The target is a bacterial iron-sulfur cluster assembly accessory protein.

Target sequence: MGNQTLHITESAKSRISLMREKKDDPSLNLRVTVNGGGCAGYEIELAFDNAVSKEDTVFEGCVVTDDISLDLIKDSKIDFVTSTMGEEFKVLNPNAVSQCGCGTSFSL

Starting nanobody, numbered sequentially along its chain: QVQLVESGGGLVRTGGSLRLSCAASGSGLRAVRHKWYRQAPGLQREWIATIYFSGDTTYASSVEGRFTGSRENEETVYLYLNNLEPEDTAVYYCEVFSLFNRQYYWGQGTQVTVSS

Predicted structure:
């Protein structure tokens, strides 16, 4: 297995740090989970939690994903962006063949 | 509903080769990780290979260099068995993890018999 990684932008790191301050929990990570479903067949779920299990990998001390999810989203960019729809985290998967319009579902 | 079928087993002489297949059929299966196991009579089931969604494969030391796993697509993976020895005789099983419901599925197995 080659080196699998996620690329976390400074904007995303800053937002995660802000959330840690707001929740008074310096151990919070942004959890990225892939589930089956959604309009394109796979769906990204984003949540904050402080649990880390043996199947998890923590990237840059602040983003966590399980090994099955990582296999599907390797080399993705985790960003925090401002748009006309507000502020949100985005997962930009270079291996995705298509994405649903909302950006949370993708195909491979 | 979901069926997982291993095939390609058979009788082969020492030094021979076989290709095993693991094919899923049915609806709703998001098969993203396959594993191959084997079980000889009276022994515990032995993990032999993991085939990731990307096609990358890891192996148990007992088969590394002789067996090669590959992924054709979400539904089908293969295990190429080369330089077979009598101790490779076993029923070979495929295990699949489905993201649809985060459940494991197993096939019925395919018999491989290696004669000296």
């Amino acid at each position: 297995m080659g080196n699998q990684t996620l690329h976390i932008t400074e904007s995303a790191k800053s937002r995660i740090s802000l959330m840690r301050e707001k929740k008074d929990d310096p151990s919070l990570n942004l959890r990225v989970t892939v589930n089956g479903g959604g309009c394109a067949g796979y769906e990204i779920e984003l949540a904050f939690d402080n649990a880390v299990s043996k199947e998890d990998t923590v990237f840059e001390g602040c983003v966590v994903t399980d090994d099955i999810s990582l296999d599907l989203i390797k080399d993705s960019k985790i960003d925090f962006v401002t748009s006309t729809m507000g502020e949100e985290f985005k997962v930009l998967n270079p291996n995705a063949v298509s994405q649903c319009g909302c950006g949370t579902s993708f195909s491979l | 509903q979901v069926q997982l079928v291993e095939s390609g087993g058979g009788l082969v002489r020492t030094g021979g080769s076989l290709r095993l297949s693991c094919a899923a059929s049915g609806s709703g299966l998001r098969a993203v990780r396959h594993k191959w196991y084997r079980q000889a009579p009276g022994l515990q089931r032995e993990w032999i290979a993991t085939i990731y969604f990307s096609g990358d494969t890891t192996y148990a030391s007992s088969v590394e260099g002789r067996f090669t796993g590959s992924r054709e697509n979400e539904e089908t993976v293969y295990l190429y068995l080369n330089n077979l020895e009598p101790e490779d005789t076993a029923v070979y099983y495929c295990e699949v993890f489905s993201l649809f419901n985060r459940q494991y599925y197993w096939g019925q197995g395919t018999q491989v018999t290696v004669s000296s």

Every structure and every effect on binding described here comes from computation, not from an experiment.

Do the changes R33K and T57I reduce the binder's affinity for the target?

Result: No, predicted affinity increases, and both changes are kept. In CDR1, K33 retains arginine's salt bridge to target D67 and contact with target I68, but not its hydrogen bond to the D67 backbone. Binder Y52 now hydrogen-bonds to D67, and binder V32 shifts from target Y42 and L72 to I68. Position 57 makes no lasting target contact, so lysine is the likelier cause, perhaps by leaving room for Y52.

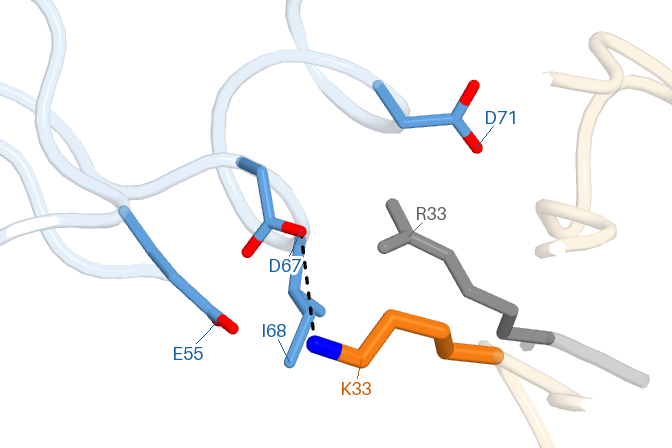
R33K near target D67, I68 and D71, with the old side chain gray, the new one orange and target residues blue. Only one of the repeated predictions is pictured each time, with dashes for its possible hydrogen bonds; the text counts only contacts that most of the models share.

Do L99I and Y104G leave the target bound more firmly than the best design so far does?

Result: Yes, more firmly in the model, and both are carried forward. In CDR3, I99 still lies against target V34, N35 and Y42, but loses leucine's packing and backbone hydrogen bond with target G36. Position 104 has no consistent target contact before or after. The contacts do not explain the gain.

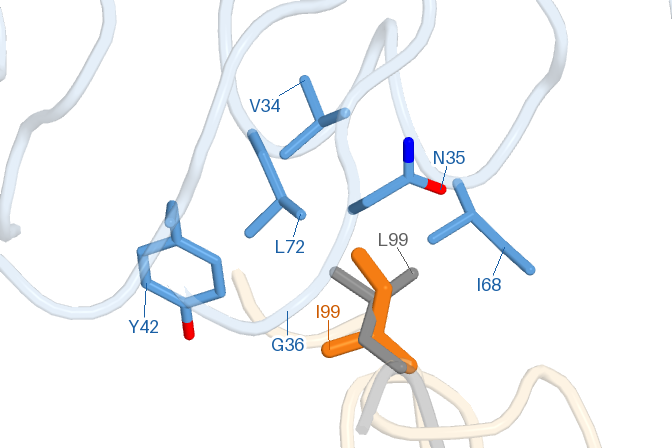
L99I beside target V34, N35, G36 and Y42.

Is the nanobody a worse binder after K33W and F97Y than the best design so far?

Result: Yes, it is predicted to bind far worse. The mutant cannot be placed reliably on the target, so its contacts are unknown. Binder K33 and F97 both touch target I68 beforehand. Larger side chains may crowd that spot, and tryptophan cannot replace the salt bridge to target D67.

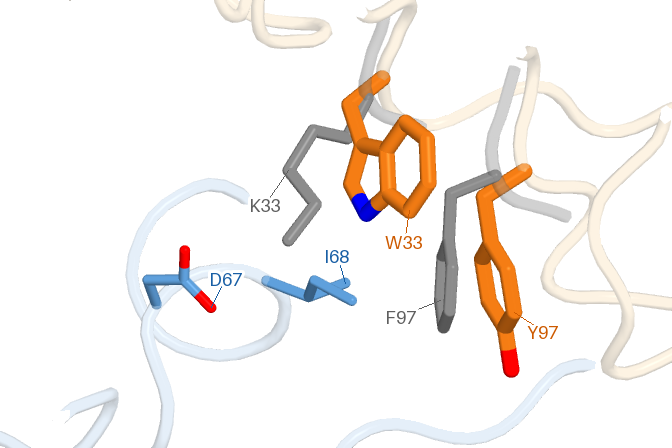
K33W and F97Y with target D67 and I68.

Which better describes the T58D mutant: a stronger binder than the best design so far, or a weaker one?

Result: Neither; its computed binding is equivalent, and T58 stays. Threonine and aspartate at this CDR2 position each only graze target M1, so the new charge probably has little to act on.

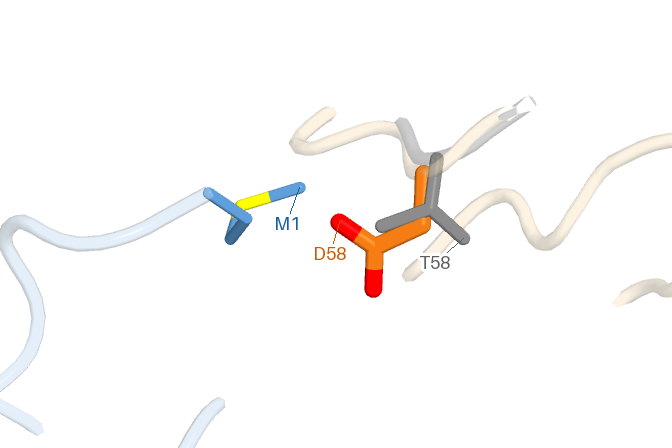
T58D near target M1.

Does F97I lower the binder's affinity for the target?

Result: No, modelled affinity rises, and I97 is kept. The smaller CDR3 side chain only brushes target I68, where phenylalanine rested against it. Binder R102 now packs against I68 and gives up its hydrogen bond to target N35, while binder I99 loses contact with target V34. Removing the ring may let R102 settle against the target helix.

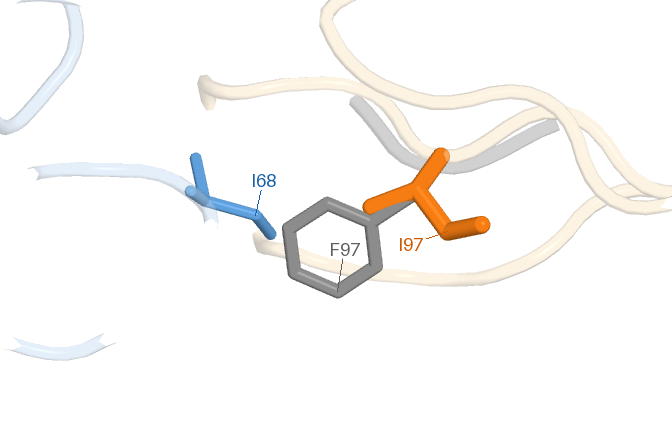
F97I next to target I68.

With R30L and Y52H, is the target held more firmly than by the best design so far?

Result: No, far less firmly by prediction, and no dependable bound arrangement emerges. Leucine lacks the polar side chain of binder R30, which hydrogen-bonds to the backbone of target G41 and lies against target Y42. Histidine may be too short to keep the bond from binder Y52 to target D67. Either change could be responsible.

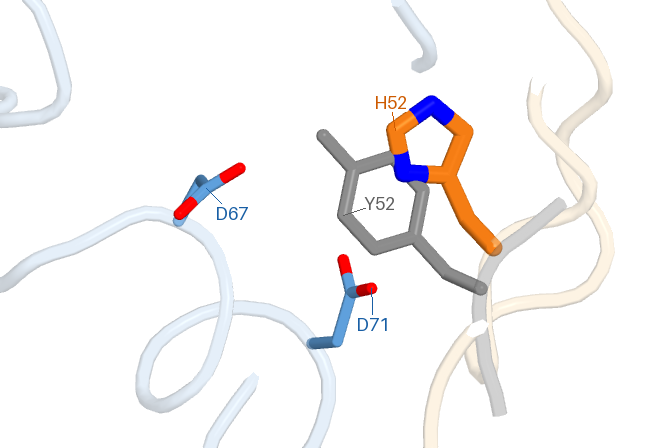
Y52H with target D67 and D71.

Do K33R and F100W make a worse binder than the best design so far?

Result: Yes, computed binding is far worse. W100 touches target G36 as phenylalanine does, and R33 even adds a salt bridge to target D71. Despite some new packing elsewhere, binder Y52 loses its hydrogen bond to target D67, binder R30 loses its bond to target G41, and binder V32 leaves target I68. Arginine may gain its contacts at its neighbours' expense.

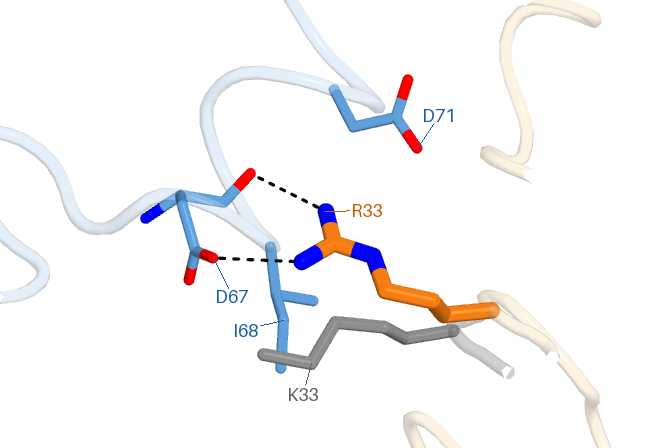
K33R among target D67, I68 and D71.

Is the mutant with Y52F and I99L a stronger binder than the best design so far, or a weaker one?

Result: A weaker one, as modelled. F52 still rests on target D67 and D71, but lacks the hydroxyl that bonds to D67. L99 adds contact with target V34 and L72. The lost bond is a plausible cost, though leucine may contribute despite its wider reach.

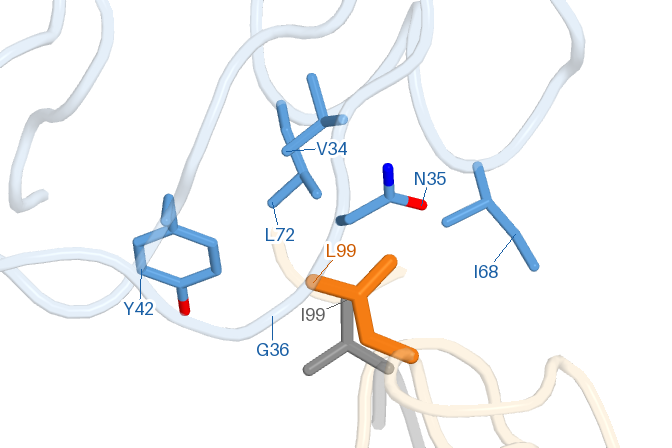
I99L with target V34, N35, G36, Y42 and L72.

Does pairing K33R with I99L reduce affinity for the target?

Result: Yes, predicted affinity falls sharply. L99 again reaches target V34 and L72, while R33 forms salt bridges with target D67 and D71 but leaves target I68. Binder V32 also loses I68, and binder Y52 loses its hydrogen bond and packing with D67. This recurring disturbance casts suspicion on arginine, without isolating it.

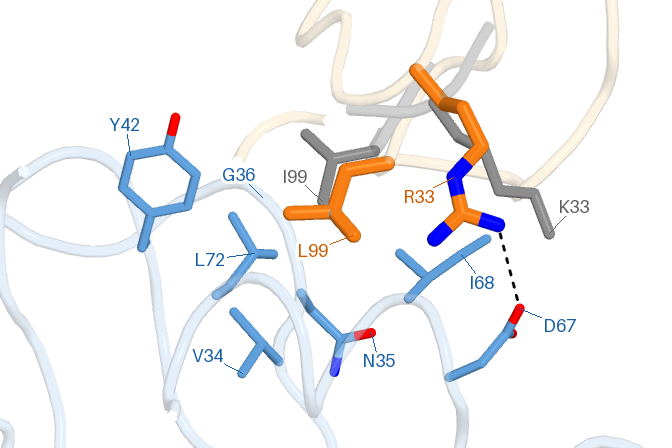
I99L and K33R with target V34, Y42, D67, I68 and L72.

Do S54N and D56E give a firmer hold on the target than the best design so far has?

Result: No, the expected hold is much weaker. In CDR2, N54 keeps serine's hydrogen bonding to target D71 but loses that to target K74. E56 keeps aspartate's bond to target Q4 and no longer sits close to the like charge of D71, but loses the salt bridge to K74. The shorter side chains seem better placed to engage that lysine.

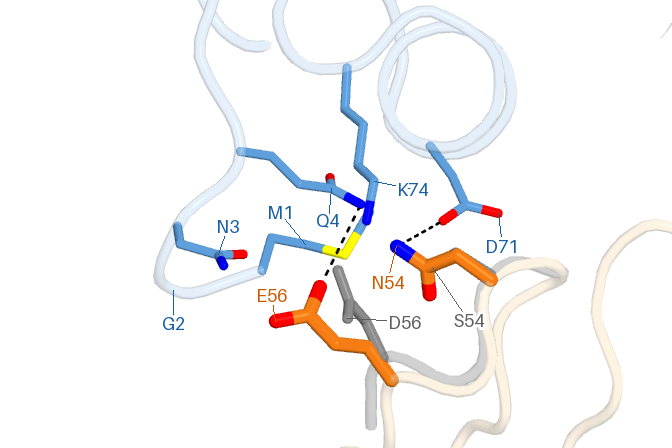
S54N and D56E near target Q4, D71 and K74.

After R30K and Y52H, does the nanobody bind worse than the best design so far?

Result: Yes, far worse in the model, with no trustworthy placement on the target. Lysine preserves the positive charge of binder R30 near target G41 and Y42, yet that does not rescue the mutant. Both mutants carrying H52 fare badly, suggesting that histidine cannot stand in for tyrosine against target D67 and D71.

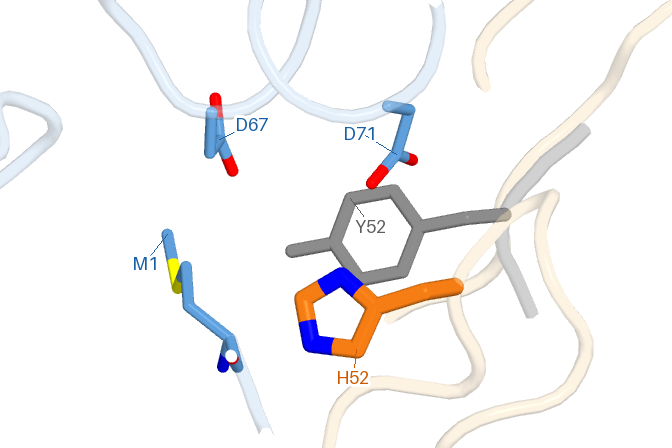
Y52H with target M1, D67 and D71.

Which do S54K and I99H produce: a stronger binder than the best design so far, or a weaker one?

Result: A much weaker one by prediction, with a bound position too uncertain to give contacts. Lysine replaces a small hydrogen-bonding partner of target D71 and K74, and might repel K74. Histidine puts a polar ring where isoleucine fits against target N35, G36 and Y42. Either could spoil the fit.

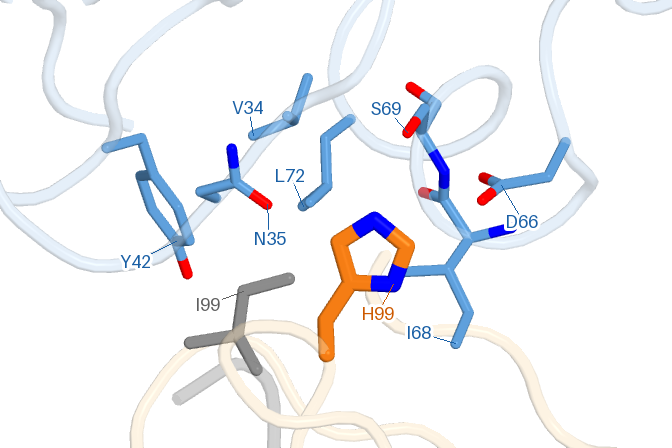
I99H laid onto the earlier design's pose, near target V34, N35, Y42 and I68.

Does reverting to the starting residues with K33R and I57T reduce affinity?

Result: Yes, computed affinity drops greatly. R33 regains its bond to the backbone of target D67, but binder Y52 again loses D67 and binder V32 loses target I68. Position 57 still has no stable target contact. All three mutants restoring arginine do much worse with different accompanying changes, which strongly suggests that lysine matters.

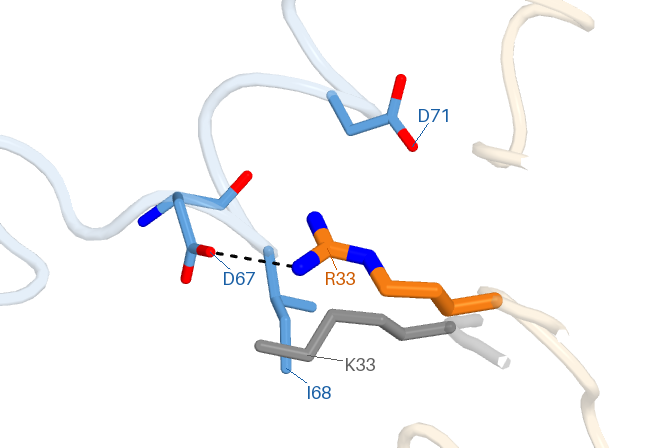
K33R beside target D67, I68 and D71.

Does V32M leave the target more firmly bound than the best design so far does?

Result: No, less firmly, according to the prediction. In CDR1, methionine touches target I68 and L72 just as valine does. Binder I97 gains packing with I68, and binder I99 with target V34. These contacts do not account for the loss, though a longer, flexible side chain may cost more to hold in place.

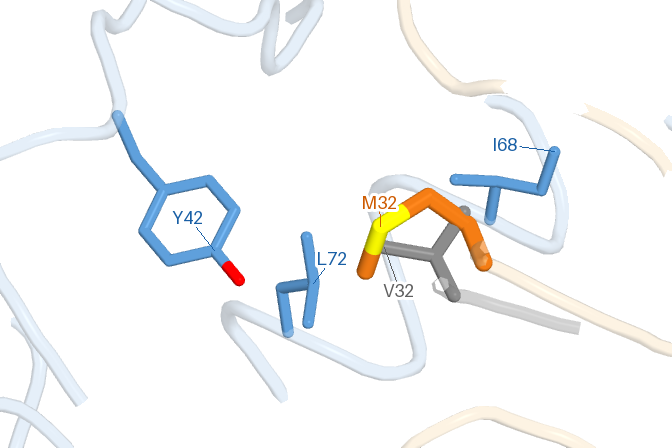
V32M with target Y42, I68 and L72.

Is the mutant with F53K and D56Q a worse binder than the best design so far?

Result: No, it is predicted to bind about the same, and neither change is kept. K53 retains the backbone bond to target D71 and contact with target L72, trading target L108 for Y42. Q56 still bonds to target Q4, but both it and binder S54 lack their earlier links to target K74. Removing a negative charge near D71 may offset this, and K74 contact appears not to be essential.

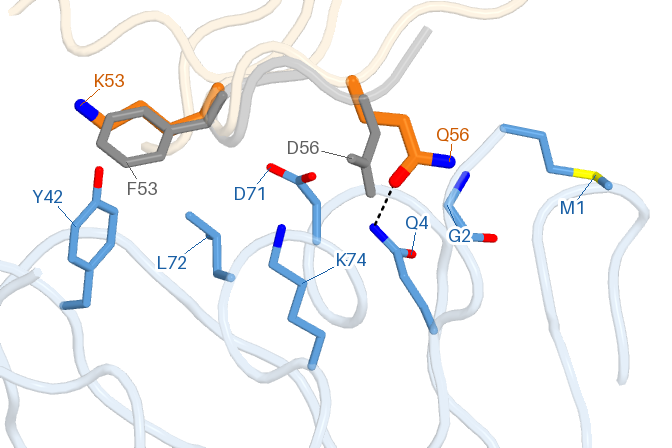
F53K and D56Q near target Q4, Y42, D71, L72 and K74.

Compared with the best design so far, is the mutant with R30S and F53Y stronger or weaker?

Result: Neither; modelled binding is equivalent, and the changes are not adopted. Y53 reproduces phenylalanine's contacts with target D71, L72 and L108. S30 loses the bond to target G41 and only skims target Y42. Unless tyrosine compensates, R30 seems dispensable, which points further toward Y52H as the cause of the earlier losses in mutants changing positions 30 and 52.

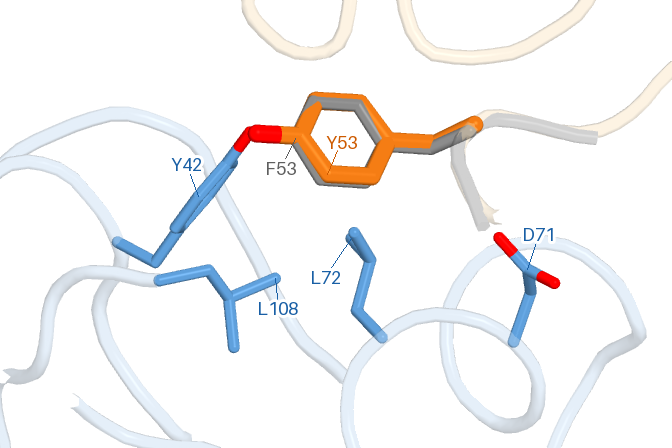
F53Y with target Y42, D71, L72 and L108.

The best design overall carries R33K, T57I, F97I, L99I and Y104G. It is predicted to bind far better than the starting nanobody, with moderate confidence in the modelled interface.

Final sequence: QVQLVESGGGLVRTGGSLRLSCAASGSGLRAVKHKWYRQAPGLQREWIATIYFSGDITYASSVEGRFTGSRENEETVYLYLNNLEPEDTAVYYCEVISIFNRQGYWGQGTQVTVSS

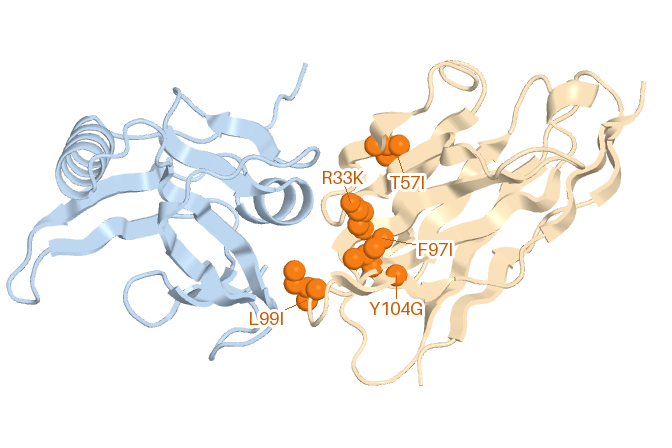
The whole final complex, with the target pale blue, the binder pale orange and side chains that differ from the start as orange spheres.

The predictions favor a binder built around the target's helical residues D67, I68, D71 and L72. On the binder, they favor lysine at 33 for the salt bridge to D67, tyrosine at 52 to hydrogen-bond to the same aspartate, and compact valine at 32 against I68 and L72. Isoleucine is preferred to phenylalanine at 97, possibly because it lets binder R102 reach I68. Isoleucine at 99 suits target N35, G36 and Y42, and short polar residues at 54 and 56 suit the patch around target Q4, D71 and K74, although these positions are only tested alongside other changes. Binder positions 30, 53 and 58 appear more tolerant.

The predictions argue against arginine or tryptophan at 33, histidine or phenylalanine at 52, methionine at 32, lengthening 54 and 56 together, and combining lysine at 54 with histidine at 99. Of these, only methionine is tested alone. Extra contacts do not by themselves improve predicted binding, especially when they come with the loss of the bond from binder Y52 to target D67.